# Side-chain swaps in a minibinder against a Photobacterium peptidase M15A domain protein

The target was the Peptidase M15A C-terminal domain-containing protein from Photobacterium.

Target sequence: MVNSTKNTGTAKIINWYKDRHPTWQLSNGNTPLNPETQQTIDLYYSTIIETLEKEFGEITITYGFTSLELYKHVQKLSPQHTAPNLDQHAGYELNSRNNRICKRDGLACDFLIKGYENDMGTIAKYIVRHLPFDRLYFYGNNKPLHVSIGPENSQFIQYLLPSKKSGRRYPSKRYNKDNYLNAEFKEYS

Starting binder sequence: GKSMEELEELLEKFAEIILELIRENSEKIKLSPEEVDIEMDDDGFAEVDLKDGGTQYLPLELMTDETIEERAIDIFEKIAFSQIMKIEEKEQ

Structure prediction before any mutation:
Amino acid sequence: MVNSTKNTGTAKIINWYKDRHPTWQLSNGNTPLNPETQQTIDLYYSTIIETLEKEFGEITITYGFTSLELYKHVQKLSPQHTAPNLDQHAGYELNSRNNRICKRDGLACDFLIKGYENDMGTIAKYIVRHLPFDRLYFYGNNKPLHVSIGPENSQFIQYLLPSKKSGRRYPSKRYNKDNYLNAEFKEYS
Amino acid sequence: GKSMEELEELLEKFAEIILELIRENSEKIKLSPEEVDIEMDDDGFAEVDLKDGGTQYLPLELMTDETIEERAIDIFEKIAFSQIMKIEEKEQ
Repeated sequence: MVNSTKNTGTAKIINWYKDRHPTWQLSNGNTPLNPETQQTIDLYYSTIIETLEKEFGEITITYGFTSLELYKHVQKLSPQHTAPNLDQHAGYELNSRNNRICKRDGLACDFLIKGYENDMGTIAKYIVRHLPFDRLYFYGNNKPLHVSIGPENSQFIQYLLPSKKSGRRYPSKRYNKDNYLNAEFKEYS
Repeated sequence: GKSMEELEELLEKFAEIILELIRENSEKIKLSPEEVDIEMDDDGFAEVDLKDGGTQYLPLELMTDETIEERAIDIFEKIAFSQIMKIEEKEQ
């Protein structure tokens, strides 16, 4: 086995699945095939992960880079856990017809930070004010944040909080380039 | 496992269900059946490829006539949610 840990800074982005999908460890691994995916994983680490770990502490990636083979495995076991269009988790990877799995360029990870598992709004606020980002989804203070980088650098923020009536998450409050600094990341309940 | 003929029959049933759900909701989600391409890949998955969206997969090998409709509805709901998110993003 080639030792993939020579890029140890990106290992969290690639190896997130070992805790969440332990049965898949018998496959050929979660290796990006497209050079642009690998480049964007490296950039994600240096712009988002490294900075956040220095400022706050250890990051746990709950949904990282997702290759085609891993995506298929997740679809077998838990189709409810895949985001629509993977929301940039597959980077620049292609499907079986040579089309992009994720149409939007860039890369996303969902993560928690140790010590902030019930205060992820603080992390989101820091990202919005200090780091480049393409899209950020806020699921609440006790849930992982979804953060992507990408060439559009849209500074788009979407709250996806559970409805008090149904418990289902729905798109609600949002921000864009004109007002993203106004996001306070406070839950409405 | 399943024969190629069984997989193709499940694919056709899945595609019929998905495309009808899309057609019934076409104006609400701004998506027509013509923008959706559904084929089986080499691993026995139904690959649902949206022209302006992403890709969804259904493991046909694990499906039955009884489960295929429920799973098609689940995939449709993901497609619809993604389309609604795109519409609302443009409006803001």

All structures and outcomes here were computed, so each verdict reflects the score of a modelled interface rather than an experiment.

## D49K, L62W, E88M and E89Y

Binder residues D49, E88 and E89 formed salt bridges with target K103, R174 and R135, respectively, while L62 rested on target K76. Swapping all four was predicted to be strongly deleterious, so the starting design remained the parent. The mutant could not be placed reliably, possibly because it lost acids facing a basic surface.

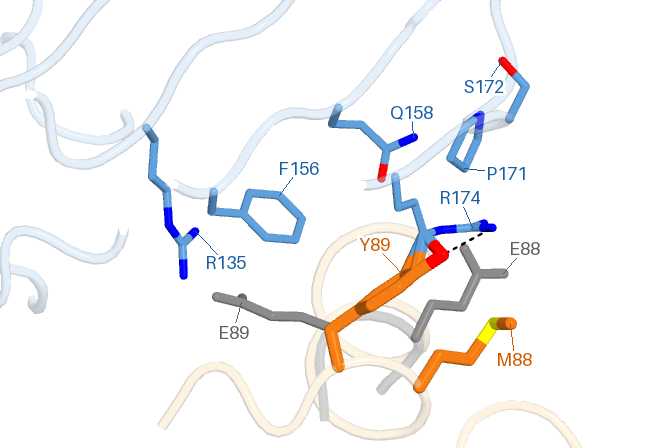
E89Y and E88M near target R135, F156 and R174, with old side chains gray, new ones orange and target residues blue. In every panel, a dashed line is a polar contact in that particular model; the discussion ignores those that don't recur across predictions.

## D41W, F45E, R71T and E89R

In the parent, D41 and F45 met target K72, R71 grazed target P79, and E89 paired with target R135. This mutant was far inferior by the score. With no dependable pose to inspect, the lost aromatic ring at 45 and the charge reversal at 89 were only suspects.

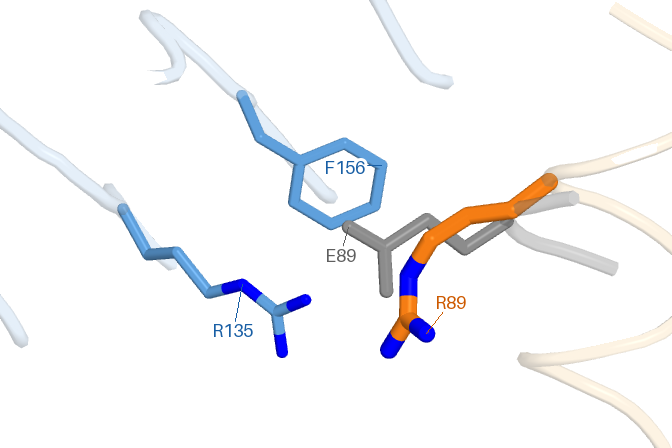
E89R beside target R135 and F156.

## I38D

I38, on the binder's first strand, only brushed target R97. Aspartate there was predicted to be highly deleterious. No clear binding mode emerged, and so faint a contact hardly explained the result. A charged residue poorly suited to strands may have disturbed the binder's own fold.

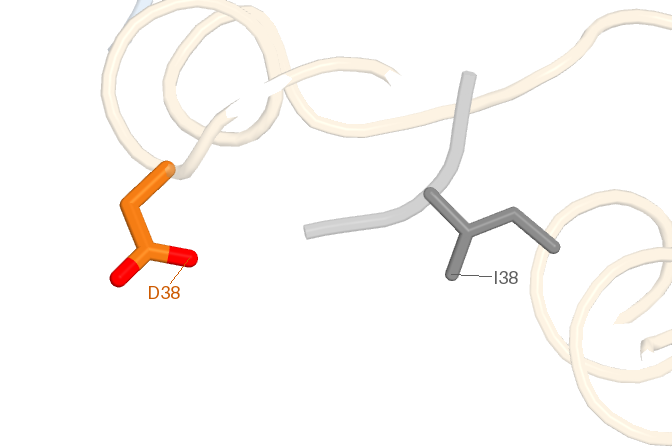
I38D laid onto the parent's pose, with no target residue close enough to draw.

## D41Q, F45Y, Y57D and P59T

These binder positions faced a target helix: D41 and F45 met its K72, Y57 lay across its L68, Y71 and K72, and P59 skimmed its Q75 and K76. By the score, the combination was far inferior. Its placement was uncertain, though replacing the broad ring at 57 with a small acid plausibly contributed.

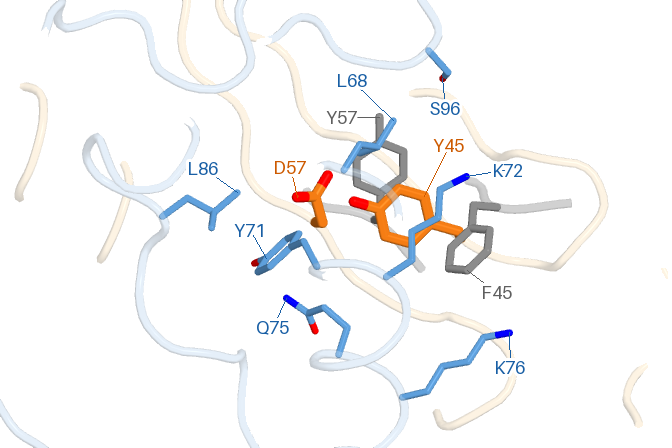
Y57D and F45Y with target L68, Y71, K72, Q75 and K76.

## T55S

On the binder's third strand, T55 hydrogen-bonded to target N95 and met target I101 through both packing and a backbone hydrogen bond. The swap was predicted to be strongly beneficial, and this mutant became the parent.

Serine kept the hydrogen bonds but gave up the packing. Binder E47 and D49 gained hydrogen bonds to target N95, D49 paired with target R97, and E47 let go of target S96. Removing a methyl group may have let the sheet settle better against this target loop.

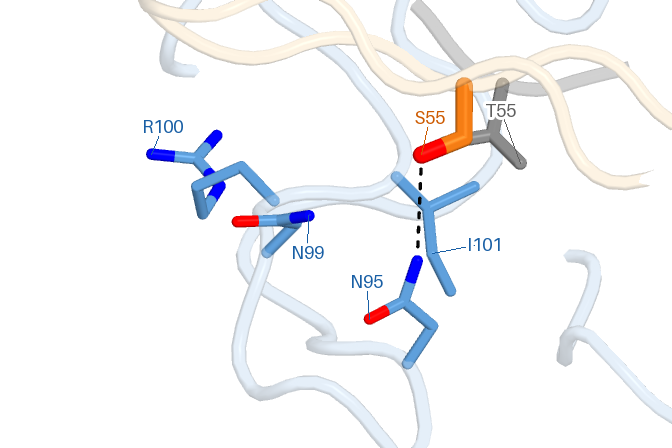
T55S among target N95, N99, R100 and I101.

## E88Y

E88, on the binder's second helix, lay against target R174 in a salt bridge. Tyrosine was superior by the score and was carried forward. Its ring retained contact with R174 and also reached target F156 and P171. Covering that nonpolar patch probably outweighed the lost charge pair.

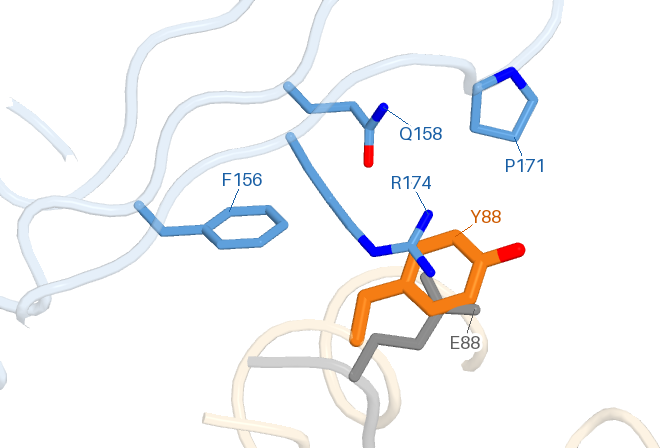
E88Y with target F156, Q158, P171 and R174.

## D49E

Binder D49 now hydrogen-bonded to target N95 and N99 from the second strand. Lengthening it was predicted to be neutral, and the parent stayed. Glutamate kept N99 and exchanged the N95 bond for a salt bridge with target R97, apparently an even trade.

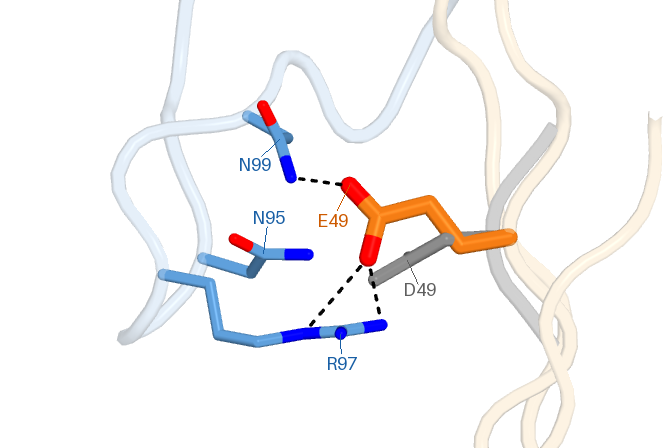
D49E beside target N95, R97 and N99.

## Y57F

Besides lying on the target helix, binder Y57 hydrogen-bonded to target N95. Removing its hydroxyl left the score essentially unchanged, so tyrosine was retained. Phenylalanine preserved the helix contacts and nestled against target N95 and I101, suggesting that the ring mattered more than the hydroxyl.

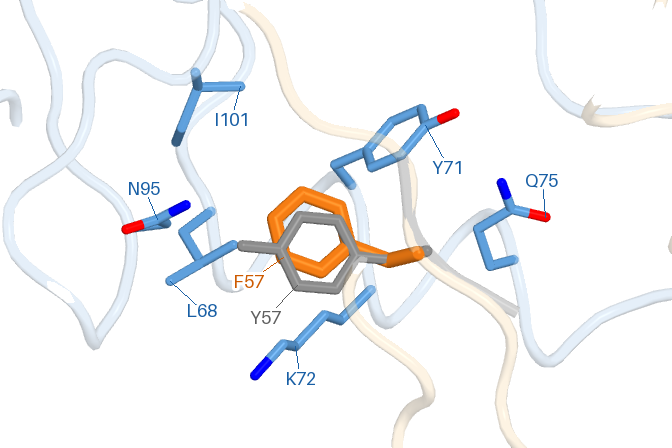
Y57F amid target L68, Y71, K72, Q75, N95 and I101.

## G54Y, Q56V, K78Q and E89A

Binder G54 bonded to the backbone of target R100, Q56 hydrogen-bonded to target Y71, K78 touched target T82, and E89 paired with target R104 and R135. Together the swaps were predicted to be neutral, and none was kept.

Y54 reached target N85, L86, D87 and C102, Q78 took over the bond to Y71, and A89 retained only target F156. New packing may have offset the lost salt bridges.

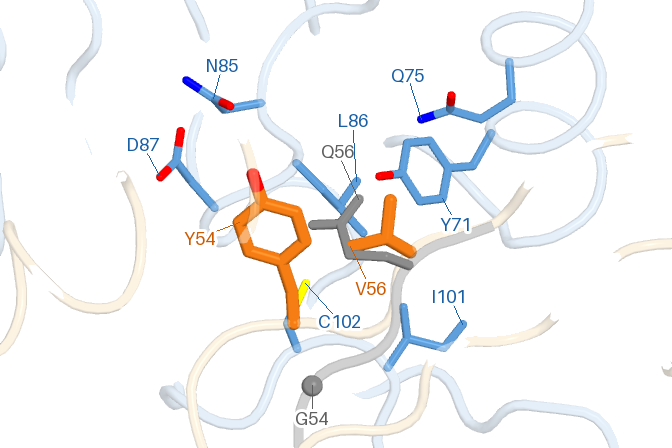
G54Y and Q56V near target Y71, N85, L86, D87 and C102.

## I22V, D52S, K78A and K86D

Binder I22 had no steady target contact, D52 grazed target K103, K78 touched target T82, and K86 sat near the like charge of target K103. This set was predicted to be beneficial, and all four swaps entered the parent.

D86 formed salt bridges with target K103 and R135, while the other new residues made little or no contact. Turning repulsion into attraction was the likeliest explanation, although no mutant isolated K86D.

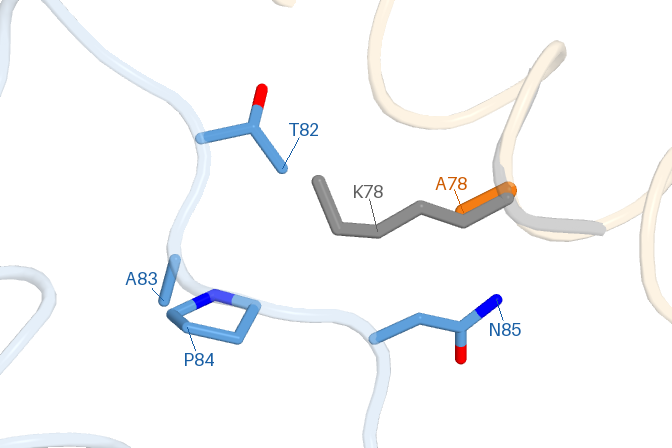
K78A alongside target T82, A83, P84 and N85.

## E89K

Binder E89 bridged target R104 and R135 and touched target S154 and F156, but also sat near the target's acidic E152. Reversing its charge gave a mutant far inferior by the score.

Lysine paired with E152 but lost both arginine bridges and lay close to R104. Binder M85 and Y88 also slipped off target P171. This mostly basic site seemed to reject a positive charge, whereas alanine had been tolerated alongside other swaps.

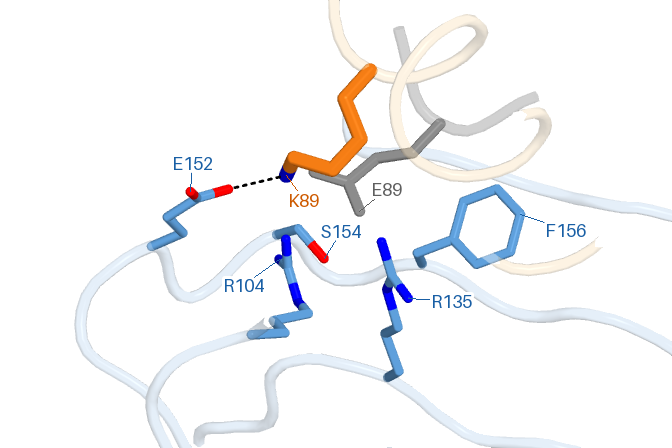
E89K with target R104, R135, E152, S154 and F156.

## D41W, L62K, R71Q and E89L

Binder D41 paired with target K72, L62 leaned on target K76 and P79, R71 touched target Q80, and E89 held the target arginines. The prediction for this mutant was strongly deleterious. W41 met target R97 instead, L89 kept only target F156, and K62 and Q71 made marginal contact. The losses in charge pairing and packing probably added up.

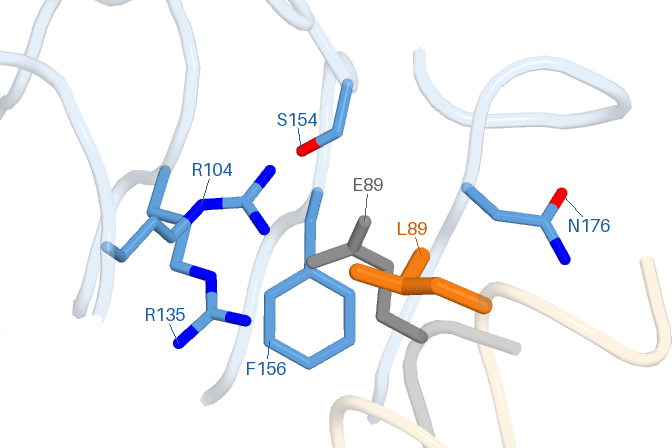
E89L near target R104, R135, S154 and F156.

## D37Y, R71I, Y88I and Q92R

In the parent, D37 paired with target R97, R71 and Q92 touched target Q80 and N176, respectively, and Y88 covered the nonpolar patch. The score rated the mutant far inferior. I88 reached only target R174, Y37 had no steady partner, and I71 and R92 merely skimmed the surface. Uncovering target F156 and P171 may have been part of the cost.

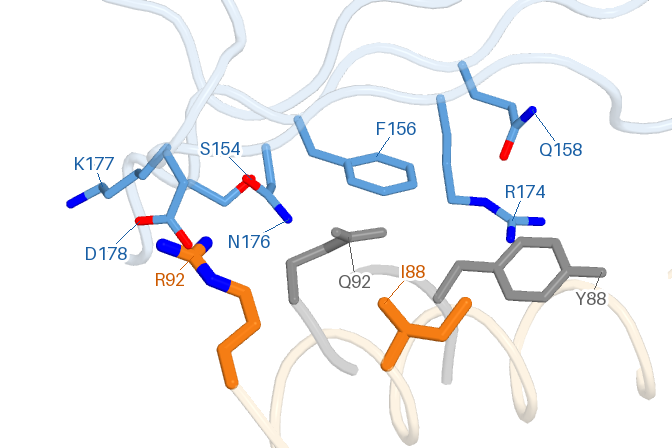
Y88I and Q92R with target F156, R174, N176 and K177.

## M63L, F81V, S82Y and D86E

Binder M63 touched target P79, F81 rested on target Y137 and L160, S82 brushed target K103, and D86 bridged target K103 and R135. These swaps were predicted to be deleterious.

L63 and V81 lost their contacts, and E86 kept only K103. A new hydrogen bond from Y82 to target D87 apparently could not make up the difference.

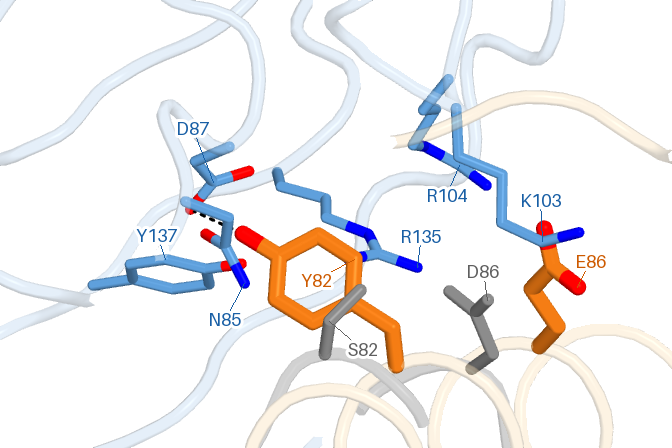
D86E and S82Y near target D87, K103, R135 and Y137.

## E39D, D41Y, G53Q and M63R

Binder E39 and D41 paired with target R97 and K72, respectively, G53 grazed target R100 and K103, and M63 met target P79. The resulting mutant was far inferior by the score.

D39 and R63 kept their partners, but Y41 traded the K72 bridge for contact with R97. Binder D49 also lost its bonds to target N95 and N99, hinting at a poorer fit along that loop.

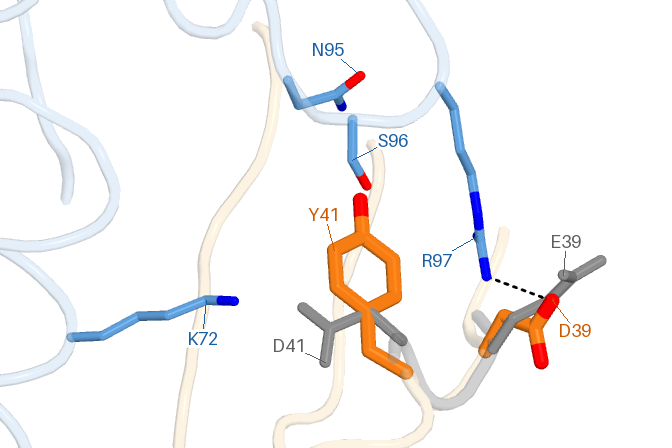
D41Y and E39D with target K72, N95, S96 and R97.

## S52W

S52, in a binder loop, lay just within reach of target K103. Tryptophan was predicted to be neutral and was not adopted. It made equally little contact, so the extra bulk probably had nothing to engage.

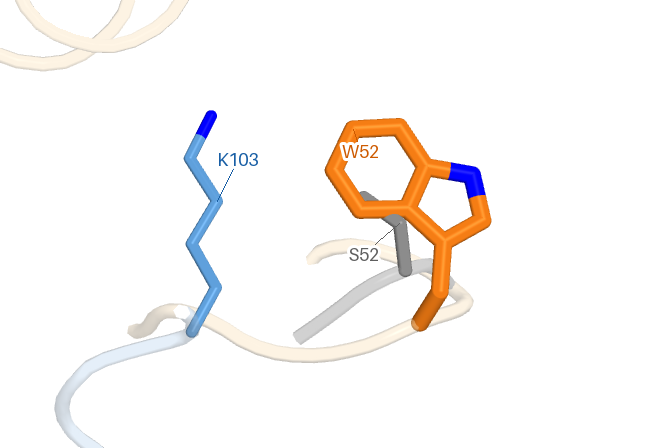
S52W next to target K103.

## Q83Y

Q83, on the binder's second helix, hydrogen-bonded to target K103. Mutant and parent were about level by the score, and glutamine stayed. The ring lay against K103 while binder S82 picked up a hydrogen bond to it, which may have compensated.

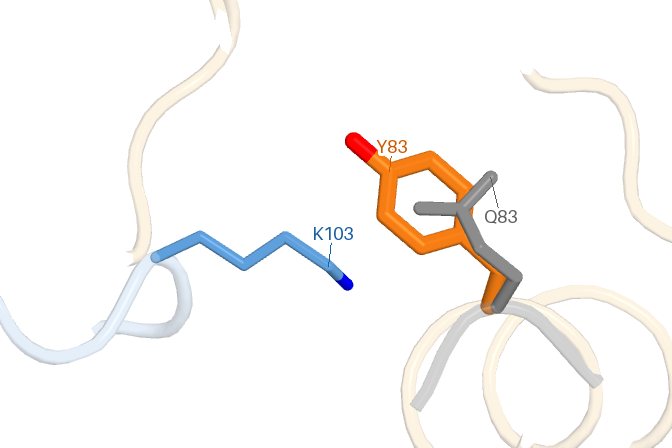
Q83Y beside target K103.

## The overall best design

The best design carried I22V, D52S, T55S, K78A, K86D and E88Y, and was far superior to the start by the score.

Final binder sequence: GKSMEELEELLEKFAEIILELVRENSEKIKLSPEEVDIEMDDDGFAEVDLKSGGSQYLPLELMTDETIEERAIDIFEAIAFSQIMDIYEKEQ

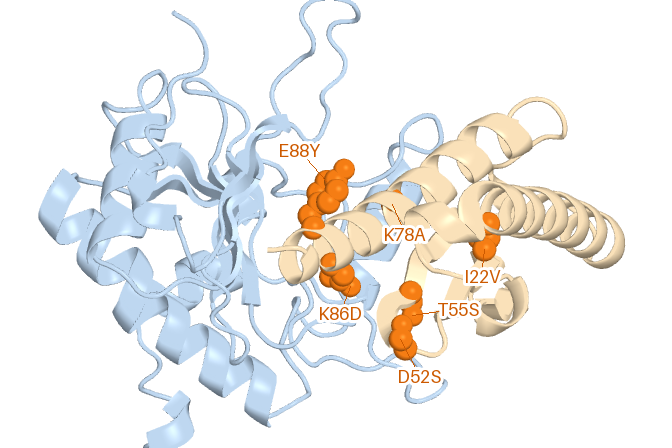
The whole final complex, with the target pale blue, the binder pale orange and side chains that differ from the start as orange spheres.

## What this target wanted from a binder

The predictions favored acids facing the target's basic residues: binder D37, E39, E47 and D49 around target R97, binder D41 and D43 at target K72, and binder D86 and E89 among target K103, R104 and R135.

On the binder's third strand, they preferred serine to threonine at 55, beside target N95 and I101, and accepted either tyrosine or phenylalanine at 57. On its second helix, they favored large nonpolar or aromatic side chains at 81, 85 and 88, covering target Y137, F156, L160 and P171. Binder positions 52 and 83 tolerated aromatics without gain.

The clearest things to avoid were aspartate at binder position 38 and lysine at 89, each tested alone. Replacing binder D41 or shrinking the aromatics at 57, 81 or 88 also looked unfavorable, though that evidence came only from combined swaps.